# Side-chain swaps in a minibinder against a Caballeronia DUF4142 protein

The target was a DUF4142 domain-containing protein from Caballeronia.

Target sequence: MRIDRSFTFPAARYRIGRVCRASMFALLAAWVSVSSAATNDSAEKFLADALQDGRAEIQTCELALKSSHEPAVQAFAKRMIKDHQAMNDKIVALAKQKGYRLPDELTLTQRATYTALKPLSGHAFDSLFMKHNLSDHESDIKLFGDQAVHASDEDVRALAGDGLATLREHLQLAKQTDAALKK

Starting binder sequence: QSKNEKLEKELIEIIDIAQELLKAIEDSDDDDDDDDDDKEKYIKAYKALLEEIIAAIKKLAENNQ

The two are predicted to dock like this:
Amino acid sequence: MRIDRSFTFPAARYRIGRVCRASMFALLAAWVSVSSAATNDSAEKFLADALQDGRAEIQTCELALKSSHEPAVQAFAKRMIKDHQAMNDKIVALAKQKGYRLPDELTLTQRATYTALKPLSGHAFDSLFMKHNLSDHESDIKLFGDQAVHASDEDVRALAGDGLATLREHLQLAKQTDAALKK
Amino acid sequence: QSKNEKLEKELIEIIDIAQELLKAIEDSDDDDDDDDDDKEKYIKAYKALLEEIIAAIKKLAENNQ
């Protein structure tokens, strides 16, 4: 009696191998689909974070128009309000197009920052306000820079790239404004 | 990775702001005569921020129950 125990099913083994590979492709396709969904969640999180950051910037800049006595700070704040409103409009439009629902509330840190700034005025306001703006723009440049390269959604990548250019201009303006205060 | 990790990160950021305000209060004392108005404003901001920190700590405690 020969080895029927053997690989006597070369064809059956080949067919079983094909079925396993087909099942593996189905599992791989399901895994890729889950990864795509996770990528969509990543895009939604980026747009949510970007929108919250832009809304927080506008809020503190509106406060700066009332609380700062320095023309350079007021000019910086006016530029931030204009540009971040335009950026926010693009974010909201893209989120609507993608079916994303973005938060209406600011983060705890963003609310706390506003709480800290609100009682201040003049030099005390300007000092904390500009320090916050330098830090936040550096953080947002990293966030947008990552998405401009790594976002799988082409529309998100393009929005991040356009926003990144604007945020770099804002950081330079923030540095110039902060330097002018220290003279 | 949890809600607590996000809240802990935000708490650290808020504490950093509070430390900046405390330094500003201390520097106002060294300034002697100029602007008690600035010092008073920094103290008001610091107190308001402490309330936010306390709220965050309470939320962490609730999440750990």

Every structure and binding outcome here came from a computed prediction of the interface, not from measurement.

(1) The first mutant of the binder combined p.Glu10Asp with p.Glu52Ser and was expected to hurt binding severely. In the starting design, Glu10 on helix 1 hydrogen-bonded to target Thr107 and Thr109 and to the backbone of Leu108 and Thr109, while resting against Leu108. Binder Glu52, on helix 2, lay against target Ala112. The mutant could not be placed reliably, and although both shorter side chains may have lacked reach, neither could be blamed alone. The starting design remained the template, the best design so far and the basis for the next mutant.

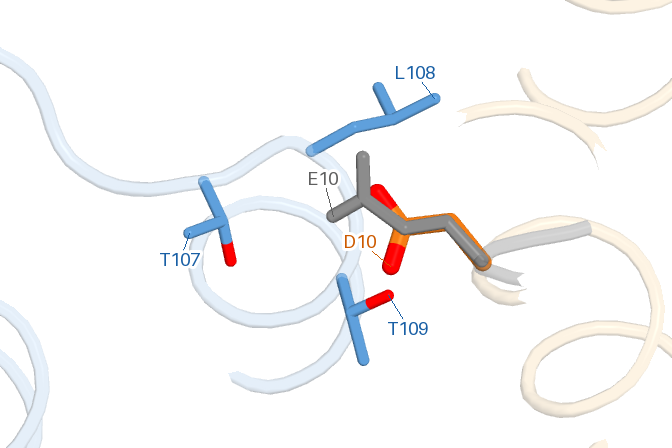
The p.Glu10Asp swap laid onto the template's pose, with the old side chain gray, the new one orange and target Thr107, Leu108 and Thr109 blue. Each close-up shows one of several predicted models, with close polar atoms joined by dashes; only those that persist from model to model count as bonds in the text.

(2) With p.Glu20Asp, on helix 1, predicted binding stayed about level. Aspartate kept both the packing and the salt bridge that glutamate had made with target Lys131, and binder Asp38 settled against target Ala124. The long, flexible lysine could probably reach either acid. The swap was not carried forward.

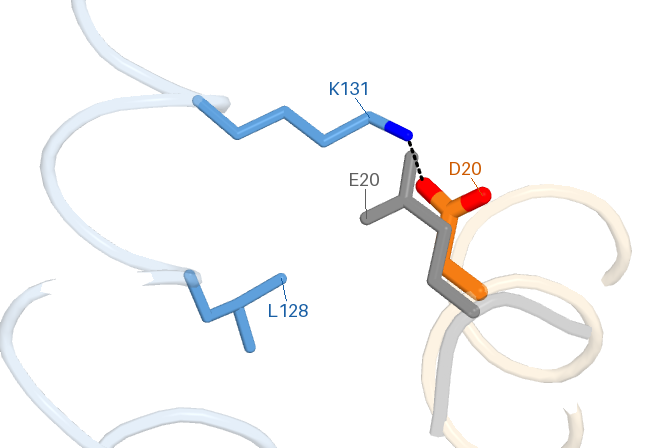
The p.Glu20Asp swap with target Leu128 and Lys131.

(3) The swap p.Gln1Met was expected neither to help nor to hurt. This residue sat in the loop at the binder's N-terminus, where neither side chain made lasting contact with the target. Gln1 was retained.

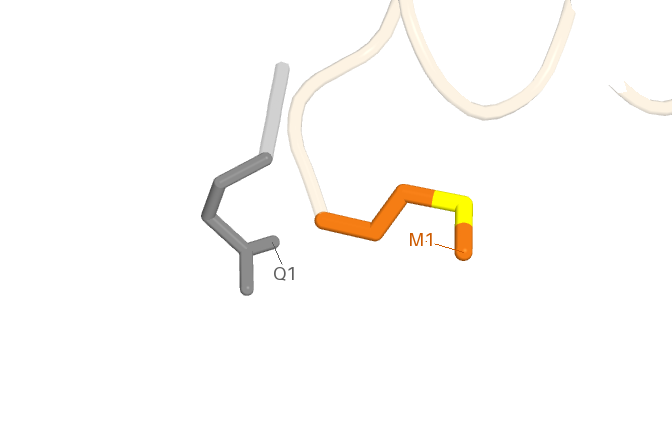
The p.Gln1Met swap, with no target residue close enough to be drawn.

(4) Introduced alone, p.Glu10Met was expected to hurt greatly, and no dependable binding pose emerged. Methionine resembles glutamate in length but lacks the carboxylate that had accepted hydrogen bonds around target Thr107 to Thr109. That stretch lay at the start of a target helix, where backbone NH groups are typically free to bond, so a polar acceptor probably mattered more than bulk. The template kept Glu10.

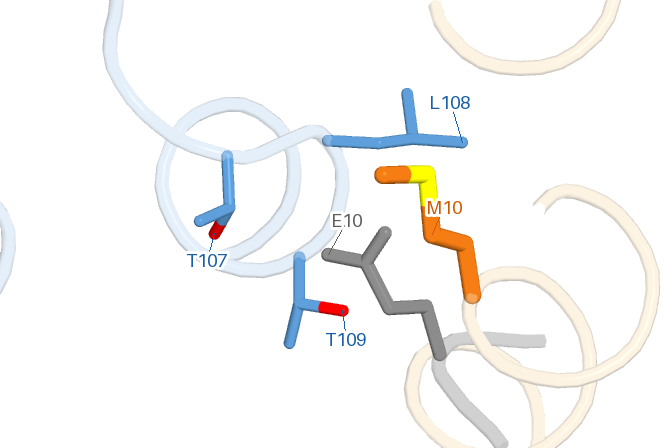
The p.Glu10Met swap beside target Thr107, Leu108 and Thr109.

(5) Two helix 2 swaps, p.Asp38Val and p.Ala48Glu, were together expected to hurt. Valine lost aspartate's faint contact with target Ala124, whereas glutamate leaned on target Thr115, which alanine had only grazed. The binder shifted, bringing its Ile17 to target Ala112 and its Glu20 to target Leu128 and His132. Meanwhile, binder Lys41, Tyr42 and Lys44 lost their respective contacts with target Ser121, Ala124 and Pro119. The losses around this target loop may have outweighed the gains, and both swaps were dropped.

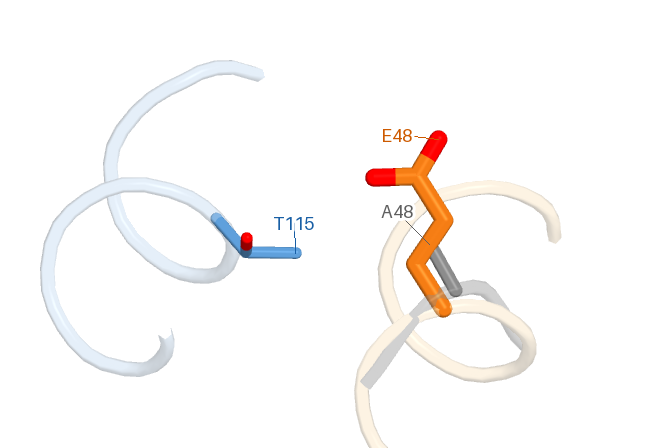
The p.Ala48Glu swap near target Thr115, with the old binder laid onto the new pose.

(6) For p.Ile14Leu, the expectation was that binding would be badly hurt. Ile14 on helix 1 had nestled among target Leu108, Thr109 and Ala112, but the leucine mutant could not be positioned with confidence. The two residues share size and hydrophobicity and differ in where they branch, which suggested that this patch preferred a branch at the β-carbon. Isoleucine stayed.

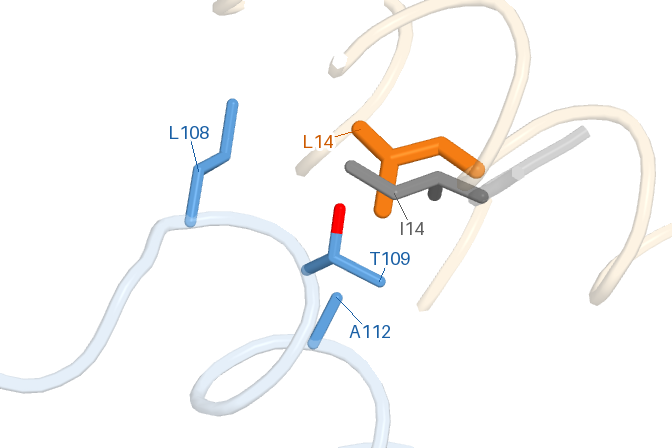
The p.Ile14Leu swap among target Leu108, Thr109 and Ala112.

(7) Lengthening a helix 2 acid through p.Asp38Glu was expected to hurt severely. Aspartate had brushed target Ala124, glutamate brushed both Ser121 and Ala124, and binder Leu49 gained packing against target Ala116. These small changes did not explain so large an effect. The template was left as it was.

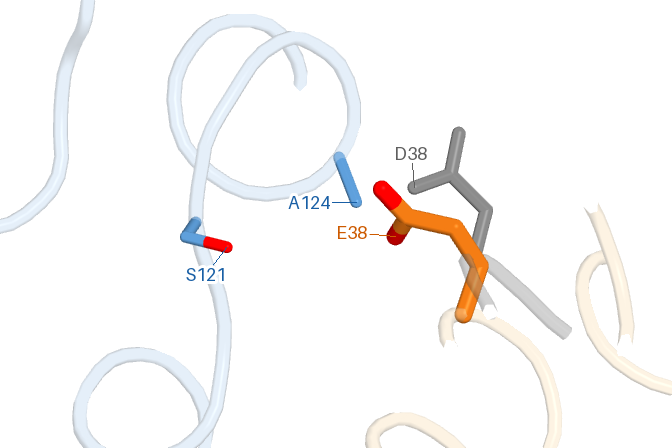
The p.Asp38Glu swap with target Ser121 and Ala124.

(8) A mutant carrying p.Glu52Ala and p.Asn63Glu was expected to hurt binding greatly and had no reliable pose. Binder Glu52 had rested on target Ala112, while Asn63, near the end of helix 2, had no stable contact. Trimming residue 52 was the more obvious suspect, but the added charge at 63 was not tested separately. Neither swap was kept.

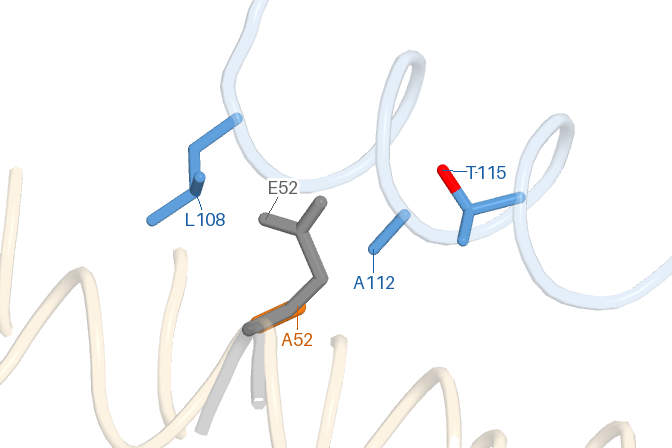
The p.Glu52Ala swap facing target Leu108, Ala112 and Thr115.

(9) Removing a helix 1 side chain with p.Glu13Gly was expected to make little difference. Glutamate had packed against and hydrogen-bonded to target Thr109, which glycine scarcely reached. Binder Glu10 lost its bond to target Thr107 but gained a backbone hydrogen bond to Thr109, and binder Glu20 traded its salt bridge with target Lys131 for a hydrogen bond to His132. Binder Ile17 also met target Ala112. The gains may have offset the losses, and the template retained Glu13.

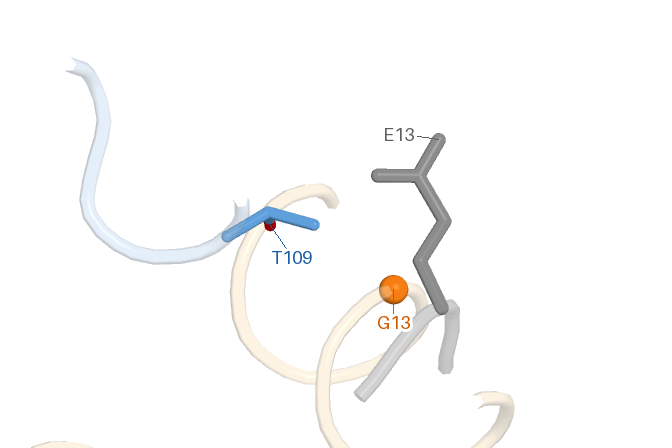
The p.Glu13Gly swap next to target Thr109.

(10) On helix 2, p.Lys41Gln was expected to help. Lysine had hydrogen-bonded to target Ser121, whereas glutamine bonded to that residue's backbone and lay against the neighbouring Leu120. Binder Asp38 also gained packing against target Ala124. A shorter, neutral amide, able to donate and accept hydrogen bonds, plausibly suited a loop that offered exposed backbone beside a hydrophobic side chain. This mutant became the template.

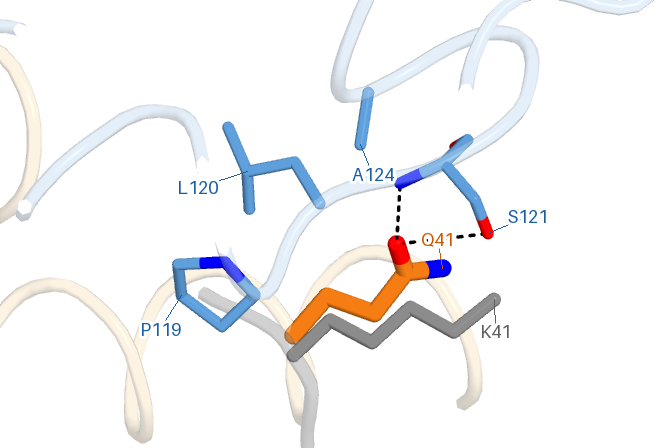
The p.Lys41Gln swap with target Pro119, Leu120, Ser121 and Ala124.

(11) Pairing p.Glu13Gly with p.Ala45Gly was expected to hurt badly. Ala45 on helix 2 had sat against target Ala116 and Pro119; Gly45 only skimmed them, as Gly13 did target Thr109. The pose moved, binder Gln41 reached target Ala124, and binder Glu10 exchanged its bond to target Thr107 for a backbone hydrogen bond to Thr109. Because p.Glu13Gly had been neutral on the previous template, the loss of the Ala45 methyl group was the likelier cause, although the two glycines might jointly have loosened the helices. The pair was discarded.

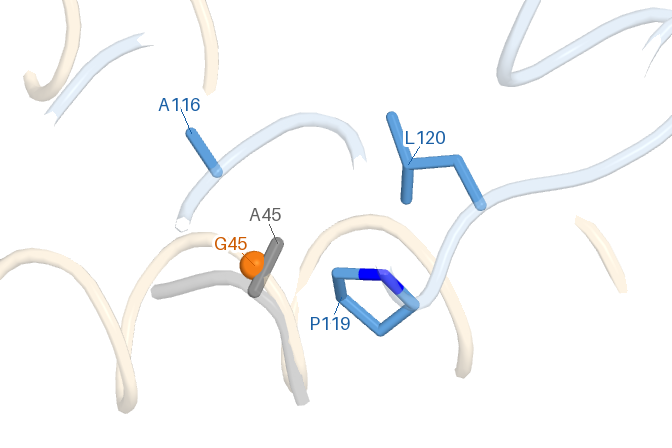
The p.Ala45Gly swap opposite target Ala116, Pro119 and Leu120.

(12) When p.Gln41Pro and p.Ala45Met were combined, binding was expected to be severely hurt, and no trustworthy pose was found. Proline tends to disrupt helices and lacks the amide with which glutamine had bonded to the backbone of target Ser121. Methionine may also have crowded target Ala116 and Pro119. Either swap could have been responsible, and the template was unchanged.

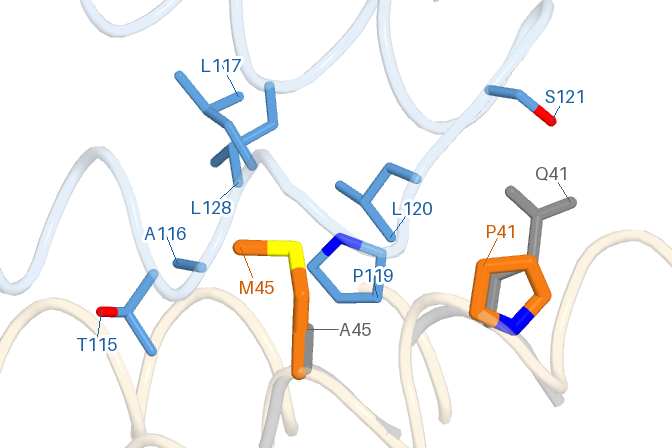
The p.Gln41Pro and p.Ala45Met swaps laid onto the template's pose, with target residues including Ala116, Pro119, Leu120 and Ser121.

(13) The single swap p.Ala45Ile was expected to hurt greatly and left the binder's placement uncertain. A bulky, branched side chain probably could not fit where alanine had met target Ala116 and Pro119. Together with the glycine and methionine mutants, this pointed to a space about the size of a methyl group. Ala45 was retained.

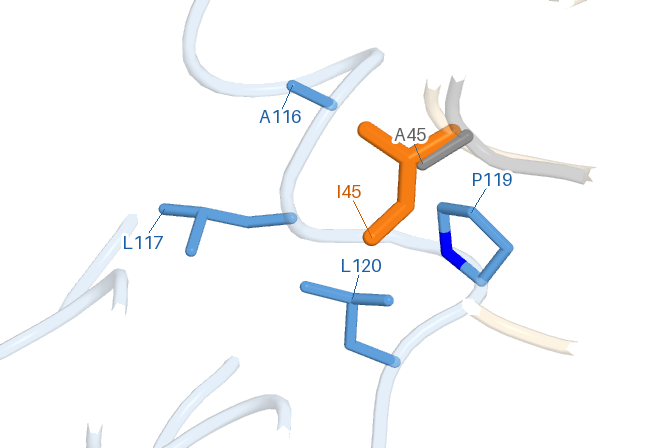
The p.Ala45Ile swap laid onto the template's pose, with target Ala116, Leu117, Pro119 and Leu120.

(14) Together, p.Leu49Val and p.Glu52Gln on helix 2 were expected to help. Leucine had lain against target Ala112, whereas valine lay against Ala116. In the current template, Glu52 packed against and hydrogen-bonded to target Thr115; glutamine kept both interactions and added contact with target Ala112, as did binder Ile17. A smaller hydrophobic residue and an uncharged amide may have fitted this alanine-rich helix face more closely, though their contributions were not separated. Both swaps entered the template.

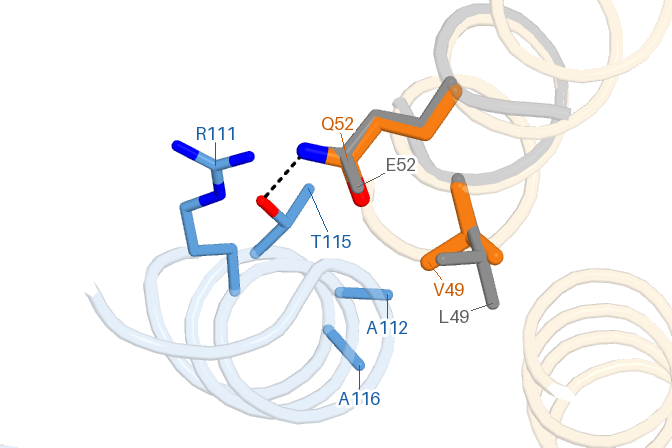
The p.Leu49Val and p.Glu52Gln swaps near target Arg111, Ala112, Thr115 and Ala116, with the old binder laid onto the new pose.

(15) The mutant bearing p.Glu10Asn and p.Ile12Ala was expected to bind about as well as the template. By this stage, binder Glu10 hydrogen-bonded to the backbone of target Leu108 and Thr109 and rested on Leu108. Asparagine kept that packing and bonded to Thr109, suggesting that a polar group could serve here without a negative charge. Binder residue 12 had no lasting target contact in either form, and binder Glu20 lost the template's hydrogen bond to target His132. Neither swap was adopted.

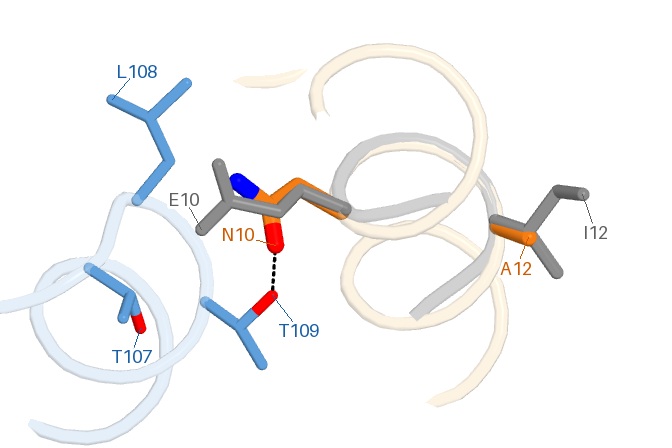
The p.Glu10Asn and p.Ile12Ala swaps with target Thr107, Leu108 and Thr109.

(16) From p.Ile14Val with p.Lys23Leu, no appreciable change in binding was expected. Valine still met target Leu108 and Ala112 but no longer reached Thr109, and binder Glu10 lost its bond to the Thr109 backbone. Residue 23, further along helix 1, made no steady contact before or after. Valine is β-branched like isoleucine, which may explain why it was tolerated at position 14 when leucine had not been. The template stood.

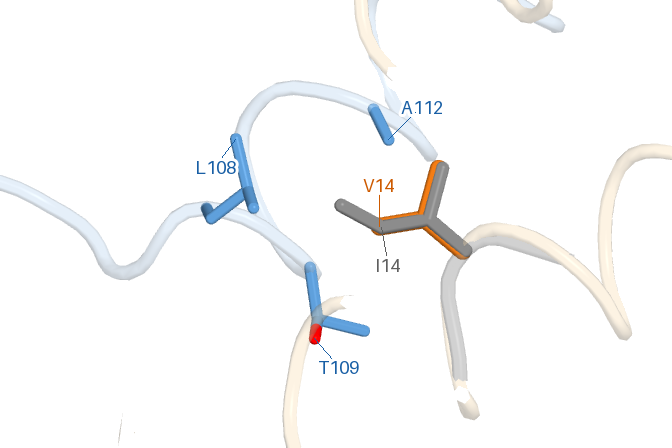
The p.Ile14Val swap beside target Leu108, Thr109 and Ala112.

(17) A charge reversal on helix 1, p.Lys9Glu, was expected to be neutral. The pose shifted, but neither side chain engaged the target persistently, so the charge at this position probably mattered little. Lys9 was kept.

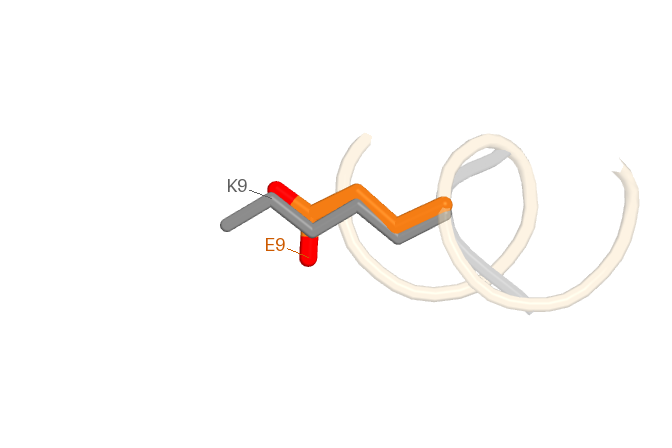
The p.Lys9Glu swap, with the old binder laid onto the new pose and no target residue near enough to be drawn.

(18) The swaps p.Glu10Lys and p.Glu26Gln, both on helix 1, were expected to hurt severely. Lysine still rested on target Leu108 but made none of glutamate's hydrogen bonds to the target backbone. Binder Glu13 and Ile14 lost their packing against target Thr109, and binder Ile17 left target Thr113, although binder Gln41 gained a bond to target Ser121. Residue 26 had no stable contact in either form, so lysine's inability to accept hydrogen bonds was the probable, though unisolated, cause. Both swaps were rejected.

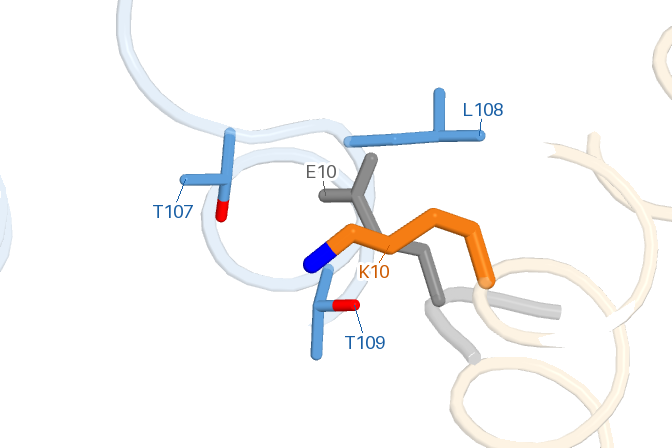
The p.Glu10Lys swap with target Thr107, Leu108 and Thr109.

The best design overall was mutant 14, which carried p.Lys41Gln, p.Leu49Val and p.Glu52Gln. Relative to the starting design, these swaps were together expected to help greatly, and the interface was modelled with confidence.

Final binder sequence: QSKNEKLEKELIEIIDIAQELLKAIEDSDDDDDDDDDDKEQYIKAYKAVLEQIIAAIKKLAENNQ

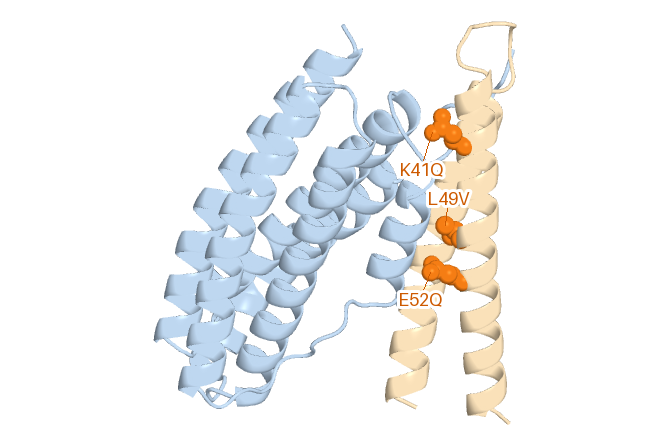
The whole final complex, with the target pale blue, the binder pale orange and the side chains that differ from the start as orange spheres.

On binder helix 1, the predictions favored a hydrogen-bond acceptor at position 10, facing target Leu108 and Thr109. Glutamate and asparagine both served, whereas aspartate appeared only in a poorly performing double mutant. Position 14 called for a β-branched hydrophobic residue, isoleucine or valine, against target Leu108 and Ala112. Binder Ile17 extended that packing to target Thr113 but was never varied. Positions 13 and 20 were more forgiving, accepting glycine and aspartate respectively as single swaps.

On helix 2, the predictions favored glutamine at 41 against target Leu120 and Ser121, and alanine at 45 against target Ala116 and Pro119. They also favored valine at 49 paired with glutamine at 52, across target Ala112, Thr115 and Ala116. Aspartate remained the preferred residue at 38, where in the final model it hydrogen-bonded to target His123 and lay against Ala124. Binder Tyr42 and Lys44, also never varied, added packing around the target loop.

The single swaps that the predictions advised against were methionine at 10, leucine at 14, glutamate at 38 and isoleucine at 45. Double mutants cast less direct doubt on lysine at 10, proline at 41, glycine or methionine at 45, alanine or serine at 52, and valine at 38 with glutamate at 48. Overall, the predictions favored compact, closely fitting nonpolar side chains over the target's alanines, flanked by polar groups able to bond to its exposed backbone.